Minibinder mutants against cellulose synthase

The target is cellulose synthase, possibly a single domain of it: MSEAFSGMTHPYQPGWFDLVSVMVEGMIANAGQEQAEAFLHSMGESLATRYPLPESRTVQDFEREVNLQLARFSWGFVQLQPQENALLIKHHALPVGDSTQSVAHWQAALSAILAGMFSGWLQGQGGSKTVPVVLELNDGHTMHFRYQ

The starting binder is: SSEELLAKIYDLKDAALDDINDAEDAGDSDVESAFADLQMRLMDLLVEFDDNEDDEDAEDEIEEKFEEVLEEYKEIREENGGDGGAFDAAFFS

Co-folded model of the target and the binder:
Amino acid sequence: MSEAFSGMTHPYQPGWFDLVSVMVEGMIANAGQEQAEAFLHSMGESLATRYPLPESRTVQDFEREVNLQLARFSWGFVQLQPQENALLIKHHALPVGDSTQSVAHWQAALSAILAGMFSGWLQGQGGSKTVPVVLELNDGHTMHFRYQ
Amino acid sequence: SSEELLAKIYDLKDAALDDINDAEDAGDSDVESAFADLQMRLMDLLVEFDDNEDDEDAEDEIEEKFEEVLEEYKEIREENGGDGGAFDAAFFS
């Protein structure tokens, strides 16, 4: 097993990921999961404020700006698929959690943060703050969100 | 030119995204992952491009990296029998 862990393509540096994980678990332990996810959603909105995207004229241009910012974070990439009354956000190559900790807690936290961040970026494009970004699918590597 | 290089990077990115969608529809997770890795490398080049505007040496380095990604893309397509549909034939000539 020697080379597998030394050569792992973990997107996270030890220490910082551990601290984030402990903070997430502490939020859940102290406030409960629903409140922790609501707080993490607001943290995602704060990230969108810290890293605002330029106003885009097309979905394609918005997708390019989102992807440039995600690439700077090493947080994978998205495909935006307009539908009749919705926007589907397919998020690929997501950072996986620590296999020795609660994968469910990590995935819930990540999805809450991302939903908040996409919501903030969409509001920056003129979207209503009352239109939610909702997770529809999460298989551990890809998340689908619907903005409707 | 810088505009031409940027356009090539985005063209290949769009083609690889179509291949990701096709692999996902076919249930071929190995092929999907291979094109997703190429997407990540292309996005890294776009970040480098954005960070190094008007830097001729950086642009040359980015172009060299792009050609490596393009070569790997062609290899994945050839090994998996795909012809890509709408992808510009100029990249295969």
């Amino acid at each position: 097993m020697s080379e597998a862990f030394s050569g792992m393509t973990h997107p996270y540096q030890p220490g910082w990921f551990d601290l984030v994980s402990v903070m997430v678990e502490g939020m859940i332990a102290n406030a409960g999961q629903e409140q922790a996810e609501a707080f993490l959603h607001s943290m995602g909105e704060s990230l969108a404020t810290r890293y605002p995207l330029p106003e885009s004229r097309t979905v394609q241009d918005f997708e390019r700006e989102v992807n440039l910012q995600l690439a700077r974070f090493s947080w994978g990439f998205v495909q935006l698929q307009p539908q009749e009354n919705a926007l589907l956000i397919k998020h690929h190559a997501l950072p996986v959690g620590d296999s020795t900790q609660s994968v469910a807690h990590w995935q819930a936290a990540l999805s809450a943060i991302l939903a908040g961040m996409f919501s903030g970026w969409l509001q920056g494009q003129g979207g209503s703050k009352t239109v939610p970004v909702v997770l529809e699918l999460n298989d551990g590597h890809t998340m689908h969100f619907r903005y409707q | 030119s810088s505009e031409e290089l940027l356009a090539k990077i985005y063209d290949l990115k769009d083609a690889a995204l179509d291949d990701i969608n096709d692999a996902e529809d076919a249930g071929d997770s190995d092929v999907e992952s291979a094109f997703a890795d190429l997407q990540m490398r292309l996005m890294d080049l776009l970040v480098e491009f954005d960070d190094n505007e008007d830097d001729e040496d950086a642009e040359d380095e980015i172009e060299e990296k792009f050609e490596e990604v393009l070569e790997e893309y062609k290899e994945i397509r050839e090994e998996n029998g795909g012809d890509g549909g709408a992808f510009d034939a100029a990249f295969f000539s």

Nothing here was measured: all structures and effects on binding come from a computer model.

1. Q: Ala7, in the binder's first helix, has no lasting contact with the target. What does A7K do? A: Predicted affinity stays about level, and the starting design remains the incumbent. Lys7 makes no lasting contact either, so its added length and positive charge apparently find no partner.

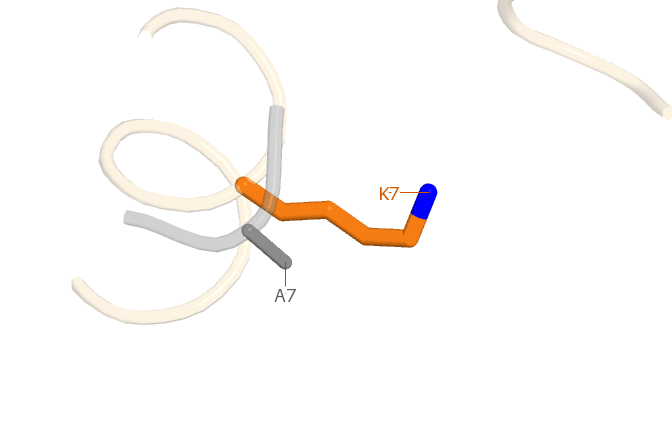
A7K, with no target residue near enough to draw; close-ups show the old side chain in gray, the new one in orange and target residues in blue. The close-ups each come from a single predicted structure, whose polar contacts are dashed; the text follows the consensus of the predictions, so the two can differ.

2. Q: Glu32, in the binder's second helix, only grazes the target's His92. How does E32Y fare? A: The mutant is more likely to bind, by the model, and becomes the incumbent. Tyr32 hydrogen-bonds to the target's His92 and to the backbone of its His141, and also rests against His141. Tyrosine probably suits this spot because it combines a broad ring for packing with a hydroxyl for polar partners.

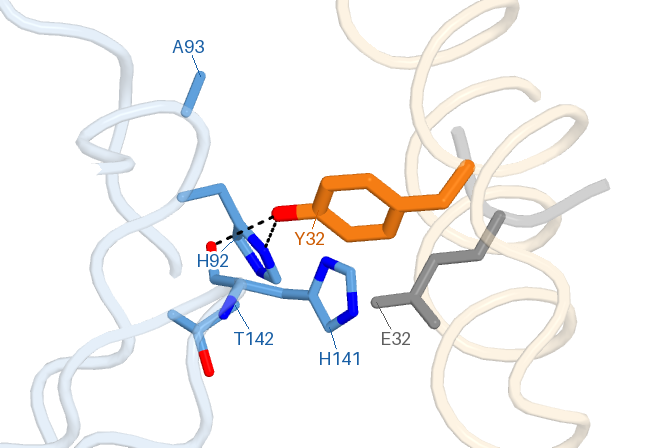
E32Y with the target's His92, Ala93, His141 and Thr142.

3. Q: Met43, in the binder's second helix, lies against Asn67 and Ala71 on a target helix. What comes of M43V? A: Predicted affinity falls, and the mutation is dropped. Val43 still touches Ala71 but loses Asn67. The short, branched side chain likely lacks the reach needed here, and valine is also less suited to a helix than methionine.

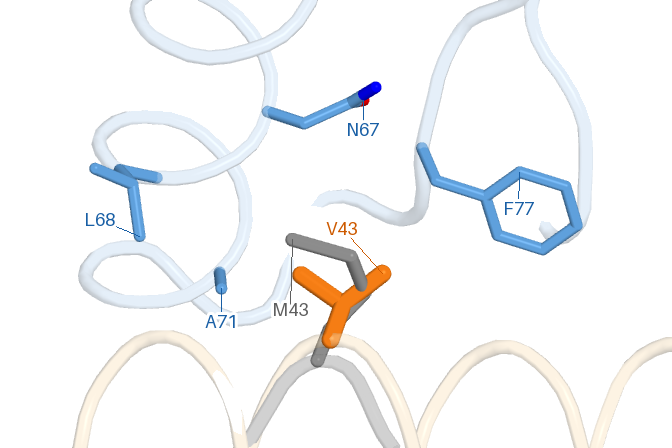
M43V with the target's Asn67, Leu68, Ala71 and Phe77.

4. Q: Ser33, next to Tyr32 in the binder, makes no steady contact with the target. What is the effect of S33N? A: The model sees little difference, so the incumbent stands. Asn33 just brushes the target's His141, seemingly too lightly to matter.

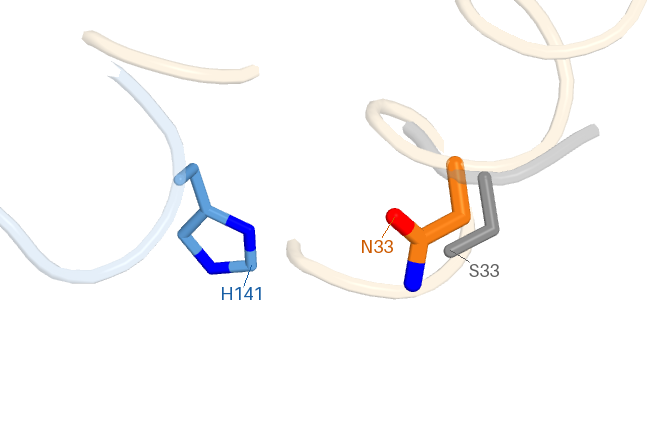
S33N with the target's His141.

5. Q: In the binder's second helix, Ala36 lightly touches the target's Phe77, and Asp50 forms a salt bridge with its Arg72. What happens with A36V and D50I together? A: The mutant is about as likely to bind, by the model, and neither mutation is kept. Val36 packs against the target's Phe77 and Ala93, and the binder's Leu17 also meets Phe77. Ile50 gives up the salt bridge and leans on the target's Leu68. Added nonpolar contact may offset the lost charge pair, or both effects may be small.

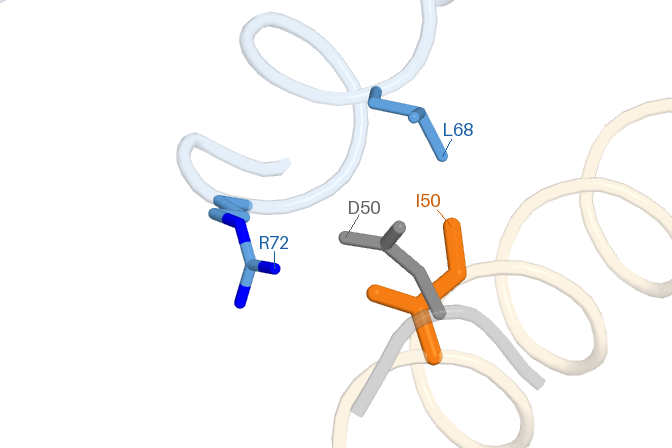
D50I with the target's Leu68 and Arg72.

6. Q: The binder's Glu24, in the first helix, forms a salt bridge with the target's Lys90 and a hydrogen bond with Thr142, while lying near the like-charged Asp139. The binder's Val47, in the second helix, sits against the target's Ala71 and Arg72. How do E24R and V47A fare? A: Predicted affinity falls sharply, and both are discarded. The model cannot place this mutant on the target with confidence, so there are no new contacts to interpret. Arginine might repel Lys90, and alanine would offer less packing surface, but the two effects cannot be separated.

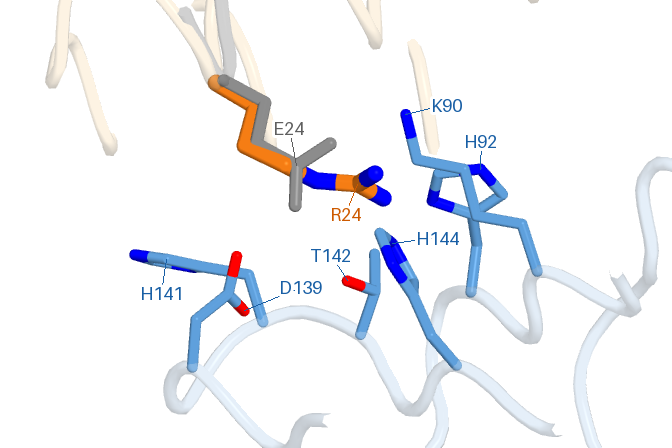
E24R, laid onto the earlier design's pose, with the target's Lys90, His92, Asp139, His141, Thr142 and His144.

7. Q: The binder's Glu24 pairs with the target's Lys90 and Thr142, and its Asp51, in the second helix, forms a salt bridge with the target's Arg72. What follows from E24T with D51Y? A: By the model, this mutant is far less likely to bind, and the incumbent is unchanged. Thr24 holds no steady contact, and Tyr51 only skims Arg72. Removing acidic partners from both Lys90 and Arg72 plausibly explains the drop, though either mutation could account for most of it.

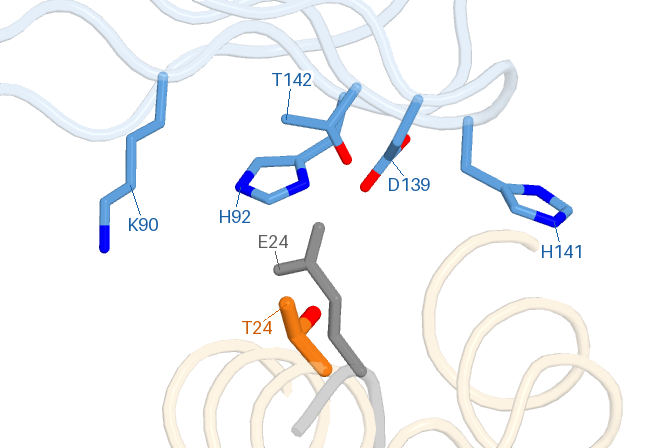
E24T with the target's Lys90, His92, Asp139, His141 and Thr142.

8. Q: Tyr10, in the binder's first helix, rests on the target's Arg64, while Glu72, in the binder's third helix, has no regular target contact. What do Y10W and E72V do? A: Predicted affinity hardly moves, and neither is carried forward. Trp10 rests on Arg64 too, suggesting that either ring will serve, and Val72 stays out of contact. The binder's Asp14 gains a salt bridge with Arg64 but also nears the target's like-charged Glu63. The binder's Leu17 picks up the target's Phe77, while its Asn21 loses a hydrogen bond to the target's Gln79. These changes may roughly cancel.

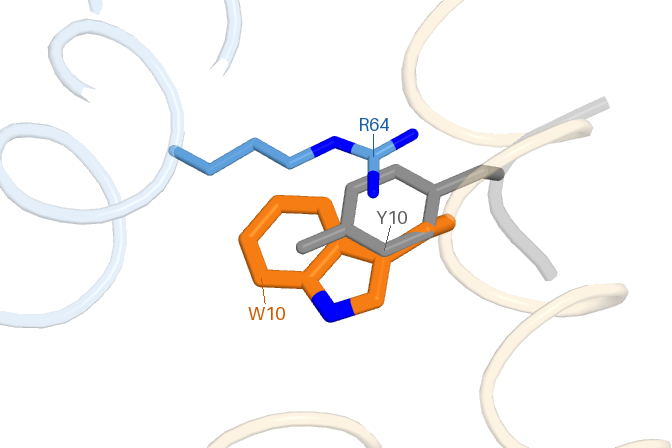
Y10W with the target's Arg64.

9. Q: Asn21, in the binder's first helix, hydrogen-bonds to Gln79 and Lys90 on the target's strands, and the binder's Ala36 grazes the target's Phe77. What is the result of N21R with A36L? A: There is a large fall in predicted affinity, and both mutations are dropped. The binder shifts on the target. Arg21 loses the hydrogen bonds and barely reaches the target's Gln79 and Gln81. Leu36 packs against the target's Phe77 and Ala93, the binder's Leu17 also meets Phe77, and its Asp14 approaches the target's like-charged Glu63. A long, positive side chain near Lys90, extra bulk at position 36, or both may force the shift.

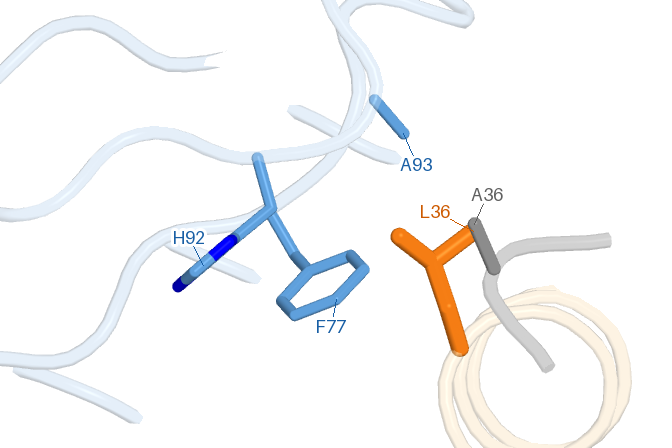
A36L with the target's Phe77, His92 and Ala93.

10. Q: Gln39, in the binder's second helix, lies against the target's Phe77, and Ala90, in the binder's fourth helix, has no lasting target contact. How do Q39M and A90I fare? A: Predicted affinity rises, and the incumbent now carries both alongside E32Y. Met39 keeps the Phe77 contact, and Ile90 makes no steady contact. Nonpolar methionine may suit the aromatic ring better than an amide does, although Ile90 could help indirectly. The gain comes even as the binder's Glu24 loses its salt bridge to the target's Lys90 and its Met43 loses the target's Ala71, so neither contact appears essential.

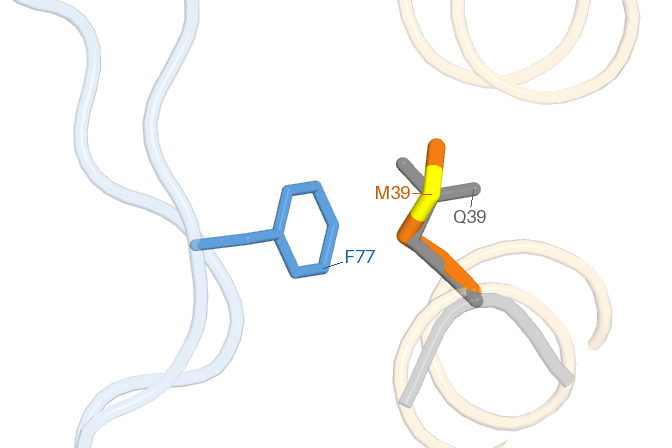
Q39M with the target's Phe77.

11. Q: The binder's Tyr10 packs against the target's Arg64, and its Asn21 hydrogen-bonds to the target's Gln79. What comes of Y10E with N21W? A: The model rates this mutant less likely to bind, so the incumbent stays. Glu10 forms a salt bridge with Arg64, and Trp21 trades the hydrogen bond for packing against the target's Gln81 and Lys90. The binder's Glu24 regains Lys90 and hydrogen-bonds to the target's His144, and its Leu17 meets the target's Phe77, but its Tyr32 loses a hydrogen bond to the target's Thr142. The new contacts may not make up for losing the ring at position 10 or the small amide at 21.

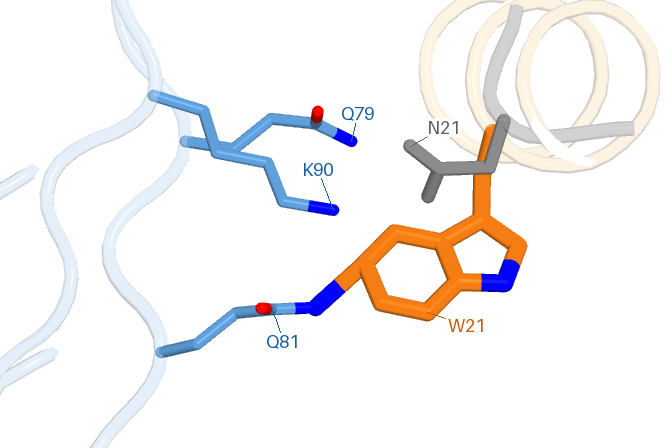
N21W with the target's Gln79, Gln81 and Lys90.

12. Q: Leu17, in the binder's first helix, touches the target's Gln79, and Met40, in the second, covers the target's Gly76, Phe77 and Ala93. What happens with L17S and M40L? A: This mutant is more likely to bind, by the model, and both mutations join the incumbent. Ser17 hydrogen-bonds to Gln79, with backbone hydrogen bonding as well, and Leu40 covers the same patch as methionine. Serine may be a better partner for glutamine's polar amide, and the less flexible leucine may pay less to settle into place. Neither is tested alone.

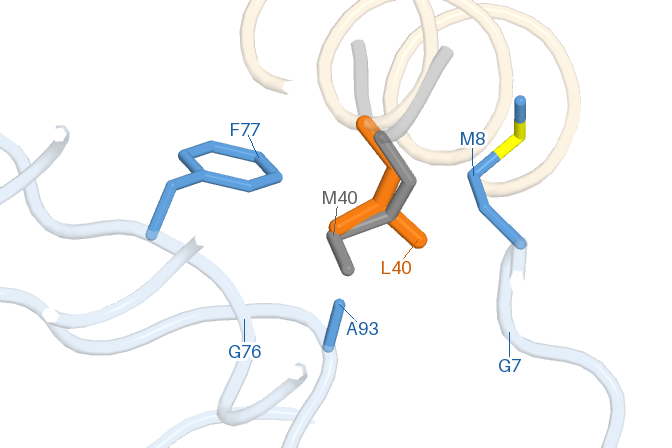
M40L with the target's Gly7, Met8, Gly76, Phe77 and Ala93.

13. Q: The binder's Tyr10 still rests on the target's Arg64. What does Y10W do by itself? A: Predicted affinity is essentially unchanged, and tyrosine stays. Trp10 touches both Arg64 and the target's Leu68, and the binder's Met43 now reaches Leu68 too. The smaller ring seems to supply what this position needs already.

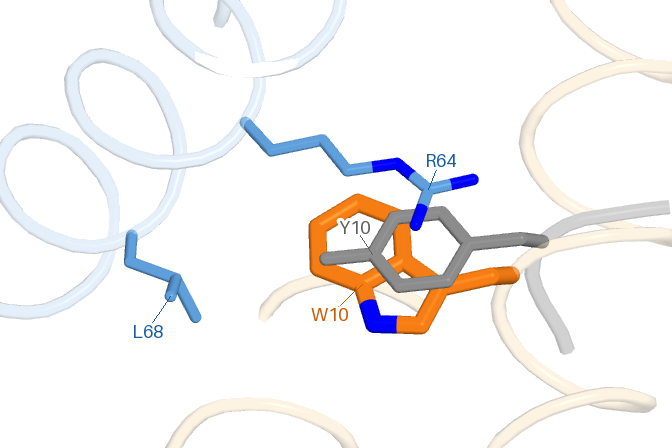
Y10W with the target's Arg64 and Leu68.

14. Q: The binder's Met43 lies against the target's Asn67, while Gly82, in a binder loop, has no steady target contact. How do M43L and G82L fare? A: The likelihood of binding is much the same, by the model, and neither is adopted. Leu43 keeps Asn67 and adds the target's Phe77, and Leu82 stays out of contact. Leucine appears to have the reach that valine lacks.

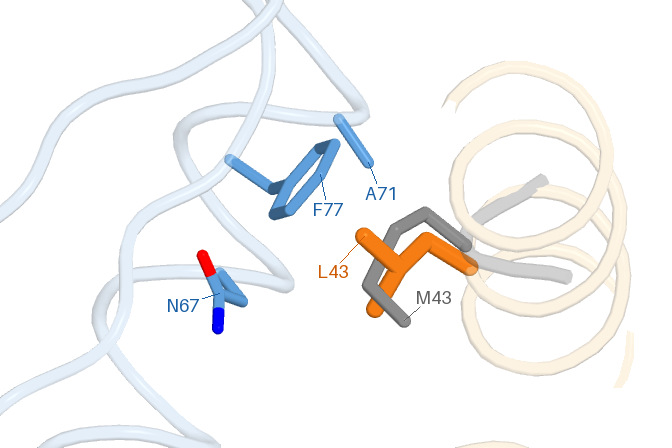
M43L with the target's Asn67, Ala71 and Phe77.

15. Q: The binder's Asp50 forms a salt bridge with the target's Arg72. What is the effect of D50E? A: Predicted affinity holds steady, and the incumbent keeps aspartate. Glu50 preserves the salt bridge, while the binder's Val47 loses touch with the target's Ala71. Arginine's flexibility probably lets it accommodate either acid.

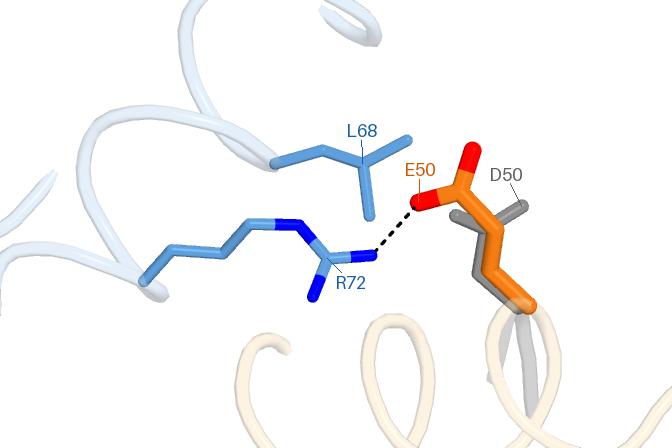
D50E with the target's Leu68 and Arg72.

The best design overall is mutant 12, which carries L17S, E32Y, Q39M, M40L and A90I. Its predicted affinity is far above the starting design's, and the model is confident of its interface.

Its sequence is: SSEELLAKIYDLKDAASDDINDAEDAGDSDVYSAFADLMLRLMDLLVEFDDNEDDEDAEDEIEEKFEEVLEEYKEIREENGGDGGAFDAIFFS

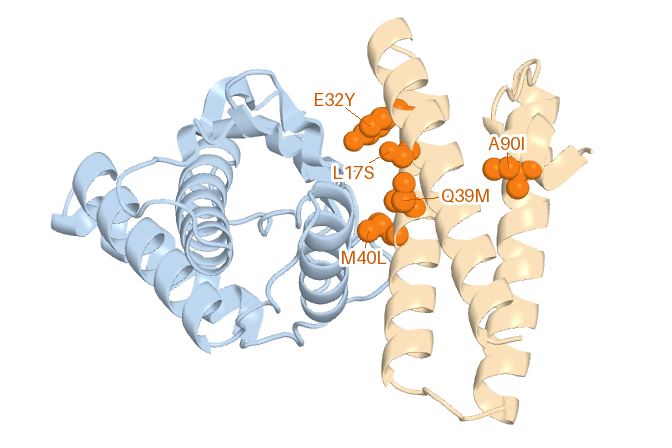
The final complex, with the target in pale blue, the binder in pale orange and side chains that differ from the start as orange spheres.

The predictions favor a binder whose first two helices surround the target's Phe77 with nonpolar side chains, here Ile20, Ala36, Met39 and Leu40. Along the target's helix, they favor methionine or leucine at binder position 43 against Asn67, with Val47 retained against Ala71 and Arg72.

Around this core, the best-supported choice is tyrosine at binder position 32, packing against and hydrogen-bonding to the target's His92. The favored design also offers small polar residues, Ser17 and Asn21, to the target's Gln79, and an aromatic ring at position 10 to its Arg64. The binder's Lys13 pairs with the target's Glu63, and its Asp50 and Asp51 pair with Arg72, though position 50 seems tolerant of change.

The model argues against shortening binder position 43 to valine. It also disfavors mutants that put arginine or tryptophan at 21, replace Glu24, shrink Val47, enlarge Ala36 to leucine, swap Tyr10 for glutamate or swap Asp51 for tyrosine, although each of these is seen only alongside another mutation. Extra contacts alone do not reliably raise predicted affinity.